# Editing a minibinder against a RimI-like acetylase from Chitinivorax

Target sequence: MPFIRPATPADATTFSEVAQAAKAHWGYPQQWLHVWRPQLTISAAQITQDCYHALQLGDQVIGLVGICFAHGQANLVDCWILPAYMGKGWGRLLIRAAAQSVQARGLTHVLIESDPYARGFYEHLGATLLGWVDRPVLGVDRKLPLLSLDLSKFEKESNQ

Starting binder sequence: MSEPEVKEEIKKLIEEKYPDVTTINISKYGENLYRAFLTTKDGEGVIIYKEEGDEIKPAIEFSN

Computed backbone of the complex, before any changes:
Amino acid sequence: MPFIRPATPADATTFSEVAQAAKAHWGYPQQWLHVWRPQLTISAAQITQDCYHALQLGDQVIGLVGICFAHGQANLVDCWILPAYMGKGWGRLLIRAAAQSVQARGLTHVLIESDPYARGFYEHLGATLLGWVDRPVLGVDRKLPLLSLDLSKFEKESNQ
Amino acid sequence: MSEPEVKEEIKKLIEEKYPDVTTINISKYGENLYRAFLTTKDGEGVIIYKEEGDEIKPAIEFSN
């Protein structure tokens, strides 16, 4: 049975491997995955500076979540689960841990720049479309949905 | 509206709502989305504005 724990800087290599595996799961071209490798590399410094949690099964880290509070906002910058463990409802556990951290800072919303393949997951949790951000890759136009998760609504749906 | 016109409208909306505002910094955040950083005597805040047609409306406000 998996559990959520705060991240430590020692998780950085494993977090990066999880993020890269999860992103690749959706079948993107290898050239795109190569260009995205810096965004899919989570450093010890990021883990120290930002708010990260691990999803752990036994001795294995199988997922992670990261919130960045830069720019006075709560931004979900990472939410990854290894492909073998997707679709088991454990993504909600990660989002709940992130939400608690945001609420502890007195904030009520989380901004989510979602991969198109993940949009349905966040919307199922109650996130709503705020707009679109331009994220071209190798000269190809690509727009990502920017979602907002209202934590008061998420908390209602997550509790009895 | 042009980006400078949108920023000027957002500035007016902030000044109307927060008459004691001392700083306002506005940047384009995405398609039809703008982010405003502001300081009042009560602290700092961030507001996300959404452009819909001819209207500019606040969508989310972050404050500490």

The target was a ribosomal protein S18 acetylase RimI-like enzyme from Chitinivorax, and the 64-residue binder sat on a site made mostly of strands. On one side, binder Tyr29 and Leu33 touched target Leu146 and Gly131, respectively. Binder Glu31 formed a backbone hydrogen bond with target Trp132 and a salt bridge with target Lys143, and binder Lys50 bonded to the backbone of target Leu130. Binder Phe37, Val46, Ile60 and Phe62 covered the rest, from target His71, Gly72 and Gln73 to His109, Leu111 and Leu130.

Every structure described here, and every gain, loss or lack of change, was computed rather than measured. Each step was made on the current lead and compared with it, and edits were carried forward only where stated.

## Step 1: Tyr29Leu

Tyr29, in the binder's first strand, lay against target Leu146. With leucine there, the design ranked better and became the current lead. Leu29 touched target Val133 and paired its backbone with target Asp134. Binder Leu33 reached target Leu146 and binder Glu44 met target His71, while the polar links of binder Glu31 and Lys50 were lost. The smaller side chain probably let the strand settle against the target's.

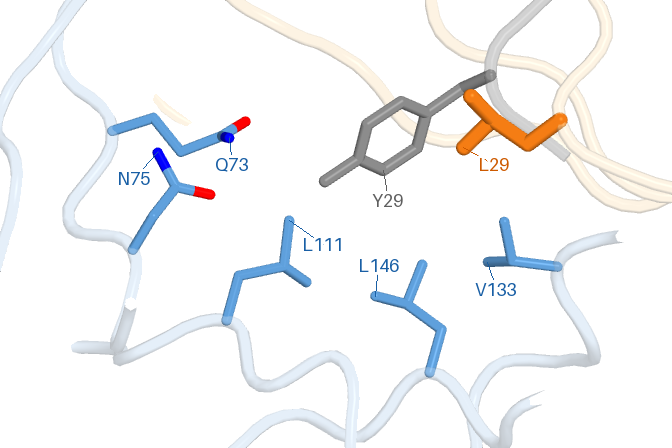
Tyr29Leu, with the old side chain gray, the new one orange, and target Gln73, Asn75, Leu111, Val133 and Leu146 blue. In every panel, a dashed line is a polar contact in that particular model; the text counts only contacts that most of the models share.

## Step 2: Arg35Lys

Arg35, in the binder's second strand, only grazed target Gln73. Exchanging it for lysine left the ranking about the same. Lys35 was equally peripheral, and binder Val46 lost contact with target His71. Either long, positive side chain seemed acceptable.

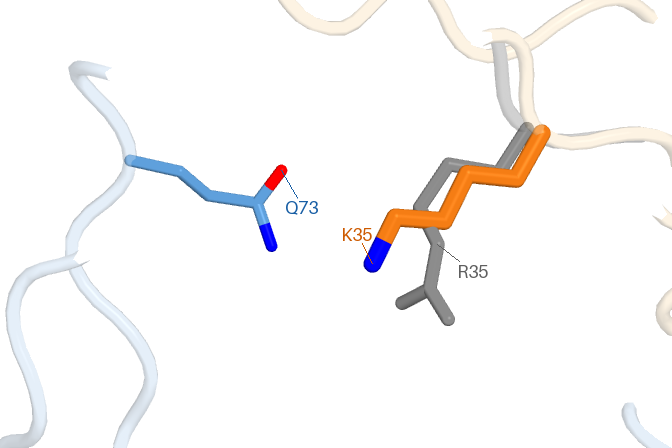
Arg35Lys beside target Gln73.

## Step 3: Ile60Asn

Asparagine replaced Ile60, which rested on target His109 from the binder's fourth strand. The variant ranked worse. Asn60 made no lasting contact, and binder Phe62 lost target Gln73. A short polar amide was probably a poor substitute for a nonpolar surface against the histidine ring.

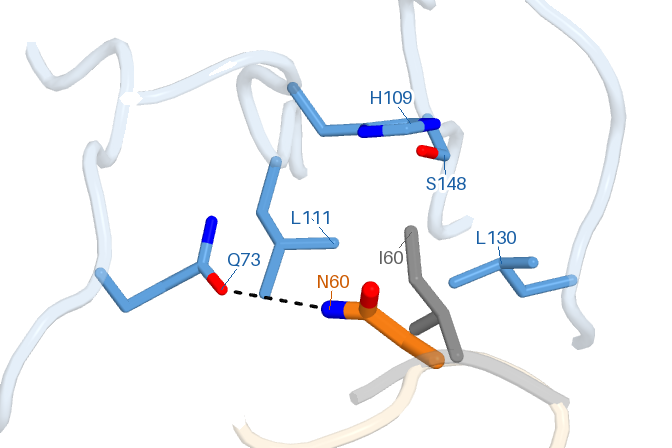
Ile60Asn with target Gln73, His109, Leu111, Leu130 and Ser148.

## Step 4: Ile26Val and Leu29Arg

Both edits fell in the binder's first strand, where Ile26 had no regular target partner and Leu29 engaged target Val133 and Asp134. Together they were expected to hurt greatly. The binder could no longer be placed reliably. A long, charged arginine may have suited nonpolar Val133 poorly, but the edits were not separated.

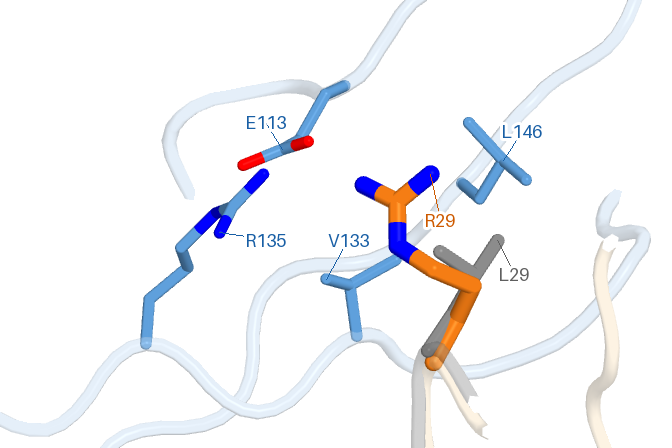
Leu29Arg with target Glu113, Val133, Arg135 and Leu146.

## Step 5: Asn64Val

The binder's terminal Asn64, which touched target Gly72, became valine. The ranking hardly moved. Val64 held no consistent contact, binder Ser63 gained a hydrogen bond to the Gly72 backbone, and binder Glu44 no longer lay against target His71. These shifts may have offset one another.

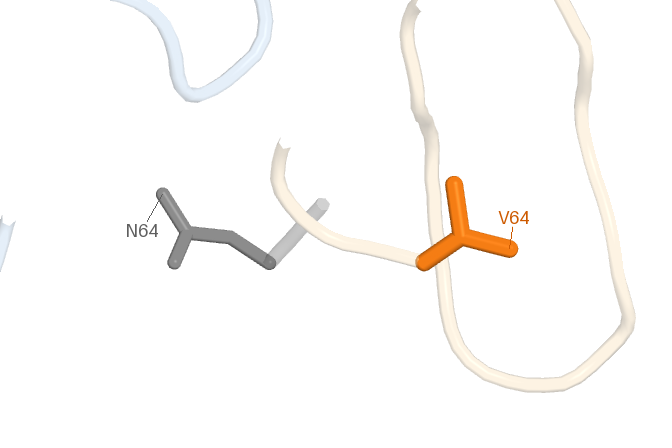
Asn64Val, with the old binder laid onto the new pose and no target residue close enough to draw.

## Step 6: Glu44His

Glu44, in the binder's third strand, touched and hydrogen-bonded to target His71. Histidine in its place gave a far poorer predicted binder. No dependable bound arrangement emerged. A flexible, negative carboxylate probably complemented His71 better than another histidine ring did.

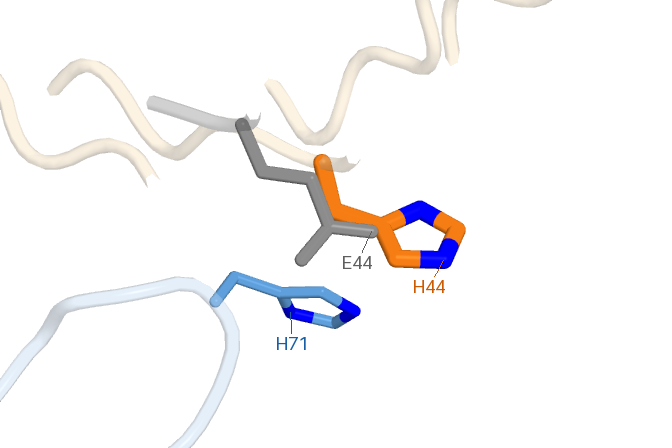
Glu44His beside target His71.

## Step 7: Glu44Tyr and Ile60Thr

Tyrosine replaced binder Glu44, a partner of target His71, and threonine replaced binder Ile60, a partner of target His109. The pair ranked far lower, and the binder's position became uncertain. Losing the acid, shrinking the nonpolar side chain, or both could have been responsible.

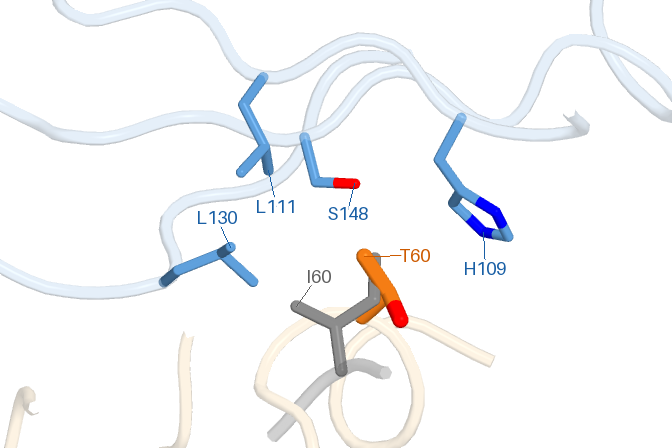
Ile60Thr with target His109, Leu111, Leu130 and Ser148.

## Step 8: Phe62Leu

Phe62, in the binder's fourth strand, sat against target Gln73, His109 and Leu111. The leucine variant ranked far better and became the current lead. Leu62 kept the same partners. Elsewhere, binder Ile48 reached target Leu146, the backbone of binder Glu31 bonded to target Asp134, and binder Glu44 lost its hydrogen bond to target His71. Removing the bulky ring may have let the whole sheet seat more closely.

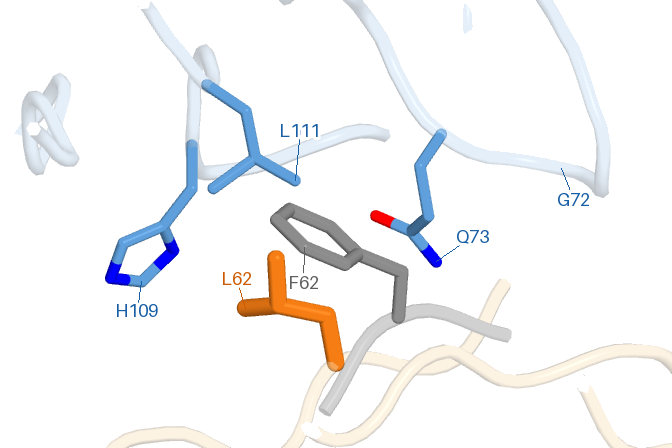
Phe62Leu with target Gly72, Gln73, His109 and Leu111.

## Step 9: Leu33Val

From the binder's second strand, Leu33 reached target Gly131, Trp132 and Leu146. Shortening it to valine was expected to hurt severely. The complex could not be modelled with confidence. Valine is also nonpolar, but it branches nearer the backbone and probably could not span this patch.

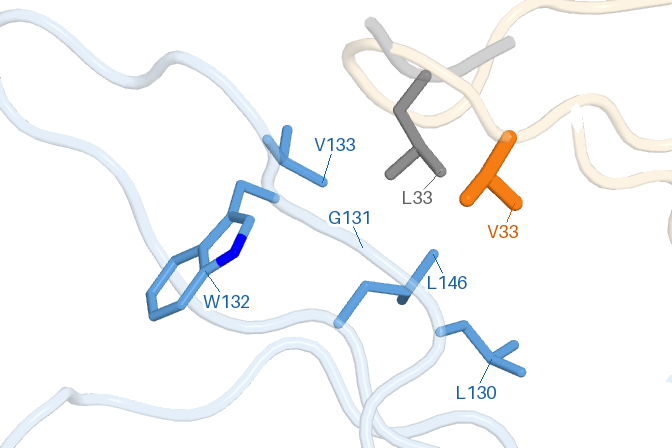
Leu33Val with target Leu130, Gly131, Trp132, Val133 and Leu146.

## Step 10: Phe37Ile and Leu62Gln

Binder Phe37, on the second strand against target His71, became isoleucine, and binder Leu62, against target Gln73, His109 and Leu111, became glutamine. The result ranked lower. Ile37 still touched His71. Gln62 traded target Leu111 for Leu107 and hydrogen-bonded to target Gln73 and the backbones of Thr108 and His109.

Binder Glu44 regained its bond to His71, but binder Ile48 shifted from target Leu146 to Leu111, and binder Glu31 lost target Asp134. The added hydrogen bonds may not have repaid the cost of burying a polar group, although neither edit could be blamed alone.

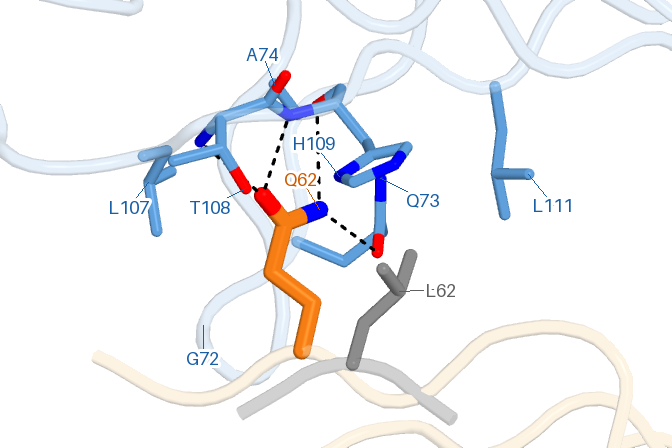
Leu62Gln with target residues including Gln73, Leu107, Thr108, His109 and Leu111.

## Step 11: Leu33Phe and Glu44Ile

Phenylalanine replaced binder Leu33, which covered target Gly131, Trp132 and Leu146. Isoleucine replaced binder Glu44, which now touched target His71 and bonded to the backbone of target Gly72. This design ranked far worse and had no reliable placement. The ring may have crowded its patch, and isoleucine's side chain cannot hydrogen-bond, so either edit could have contributed.

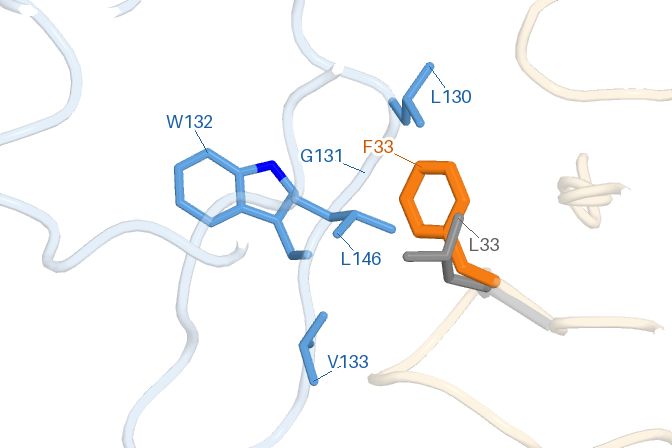
Leu33Phe, with the variant laid onto the earlier design's pose, near target Leu130, Gly131, Trp132, Val133 and Leu146.

## Step 12: Phe37Tyr and Glu51Ile

Binder Phe37, next to target His71, became tyrosine, and Glu51, a third-strand binder residue with no persistent target contact, became isoleucine. The combination ranked higher, and both edits entered the current lead. Tyr37 stayed against His71, and Ile51 remained out of contact. The contacts did not explain the gain or show which edit supplied it.

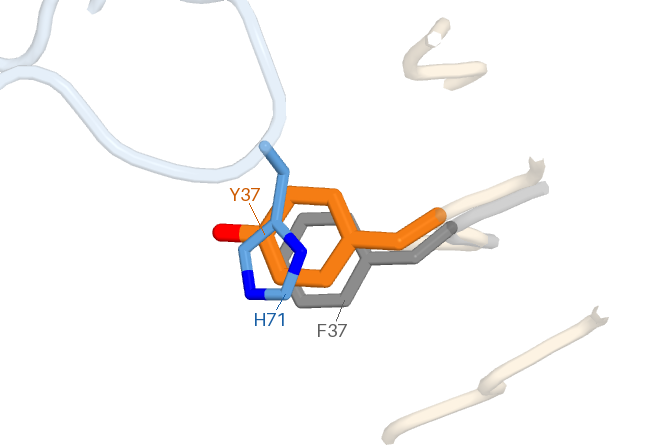
Phe37Tyr beside target His71.

## Step 13: Ala59Val

Ala59, in the binder's fourth strand, lightly brushed target Leu130. Enlarging it to valine was expected to make little difference. Val59 settled against Leu130 while binder Ile48 lost its contact there, so one nonpolar contact apparently replaced another.

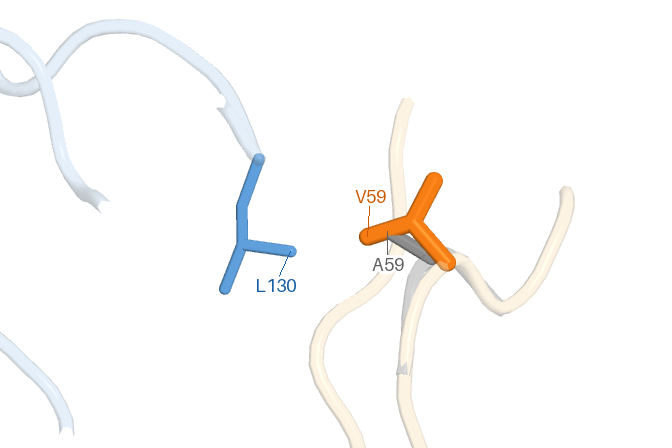
Ala59Val beside target Leu130.

## Step 14: Leu29Thr

Threonine replaced binder Leu29, which touched target Val133 and paired backbones with target Asp134. The variant was a much poorer predicted binder, with no trustworthy bound model. Threonine generally suits strands, but it was probably too short and polar to cover Val133.

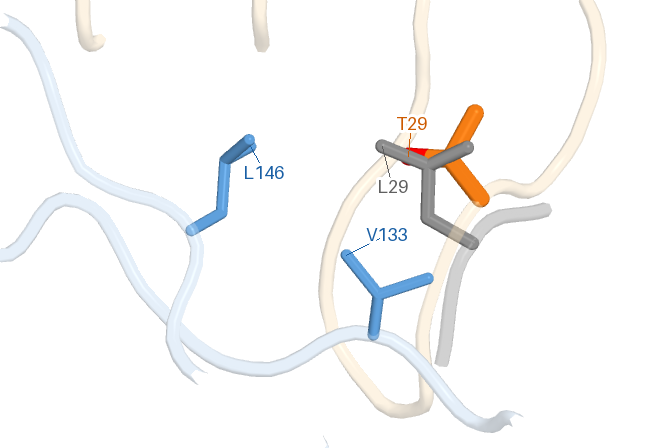
Leu29Thr with target Val133 and Leu146.

## Step 15: Tyr37Pro and Glu44Lys

Binder Tyr37 and Glu44 both touched target His71, and Glu44 also bonded to the backbone of target Gly72. With proline and lysine in their respective places, the design ranked far lower. Its position on the target was unresolved. Proline lacks the backbone amide hydrogen used in strand pairing, and lysine reversed the charge, making both plausible causes.

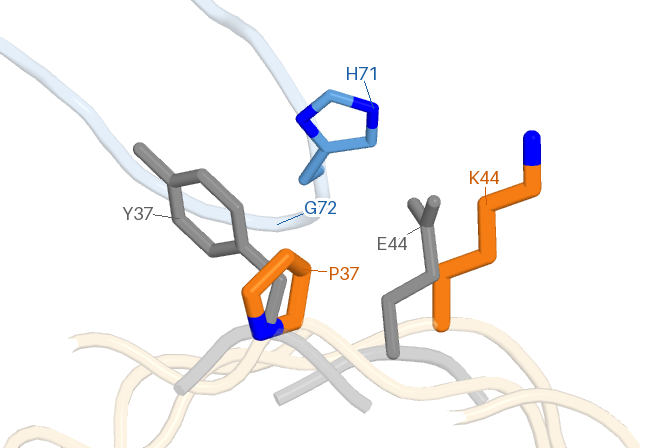
Glu44Lys and Tyr37Pro with target His71 and Gly72.

## Step 16: Leu29Tyr

Binder Leu29, alongside target Val133 and Asp134, was returned to the starting tyrosine. The reversion ranked far worse. Tyr29 kept the Val133 contact and the backbone bond and added target Leu146, so the contacts did not account for the drop. The preference for leucine did agree with step 1.

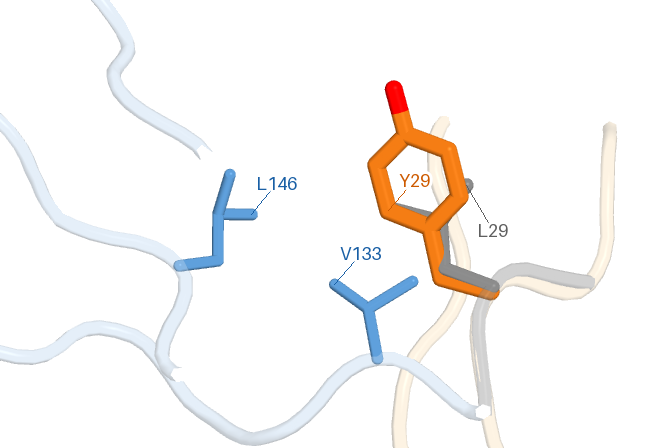
Leu29Tyr with target Val133 and Leu146.

## Step 17: Glu31Lys

Glu31, in a binder loop, hydrogen-bonded through its backbone to target Asp134. Reversing its charge with lysine left the design about level with the current lead. Lys31 made the same bond, suggesting that the backbone mattered more here than the side chain.

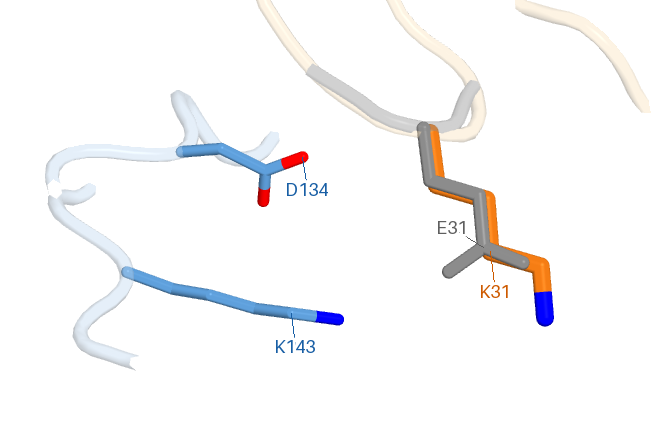
Glu31Lys with target Asp134 and Lys143.

## Step 18: Glu44Lys

Binder Glu44, in contact with target His71 and the backbone of target Gly72, was changed to lysine alone. The edit was expected to hurt badly. Lys44 still touched His71 but lost the Gly72 bond. Binder Leu29, Glu31 and Leu33 also lost their respective contacts with target Val133, Asp134 and Trp132. The acid probably helped to hold the whole binder in position.

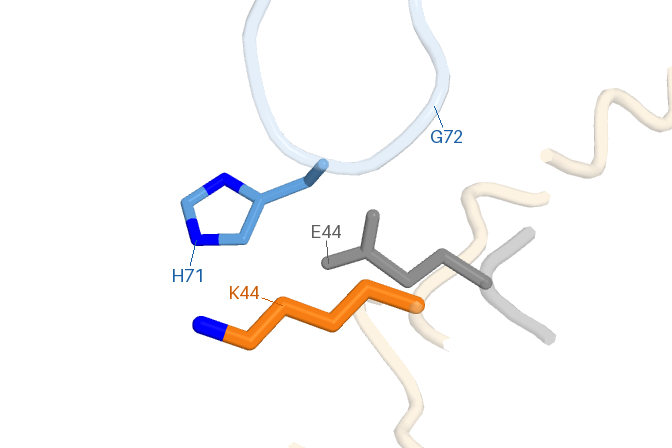
Glu44Lys with target His71 and Gly72.

## Tyr29Leu, Phe37Tyr, Glu51Ile and Phe62Leu combined

The best design overall carried the edits from steps 1, 8 and 12. It ranked far better than the start, and its interface was predicted with confidence.

Final binder sequence: MSEPEVKEEIKKLIEEKYPDVTTINISKLGENLYRAYLTTKDGEGVIIYKIEGDEIKPAIELSN

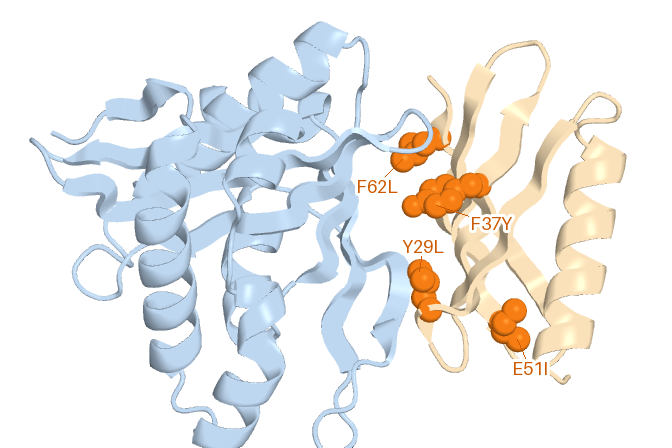
The whole final complex, with the target pale blue, the binder pale orange and the side chains that differ from the start as orange spheres.

## What the predictions favored

The predictions favored medium-sized aliphatic side chains against the target's strands. Leucine was preferred at binder position 29, beside target Val133 and backbone-paired with Asp134; at 33, over target Gly131, Trp132 and Leu146; and at 62, against target Gln73, His109 and Leu111. Isoleucine suited position 60, against target His109 and Leu130. Binder Val46 and Ile48 completed this surface but were never varied.

At the target's His71 and Gly72 loop, the favored partner was glutamate at binder position 44, and every design that replaced it ranked far lower. An aromatic ring at 37 was present in every lead, although its role was never isolated. Binder positions 31, 35, 59 and 64 tolerated the substitutions tried.

The predictions argued against aromatic bulk at binder positions 29 and 62, shorter branched side chains at 29 and 33, a small polar residue at 60, and histidine or a positive charge at 44.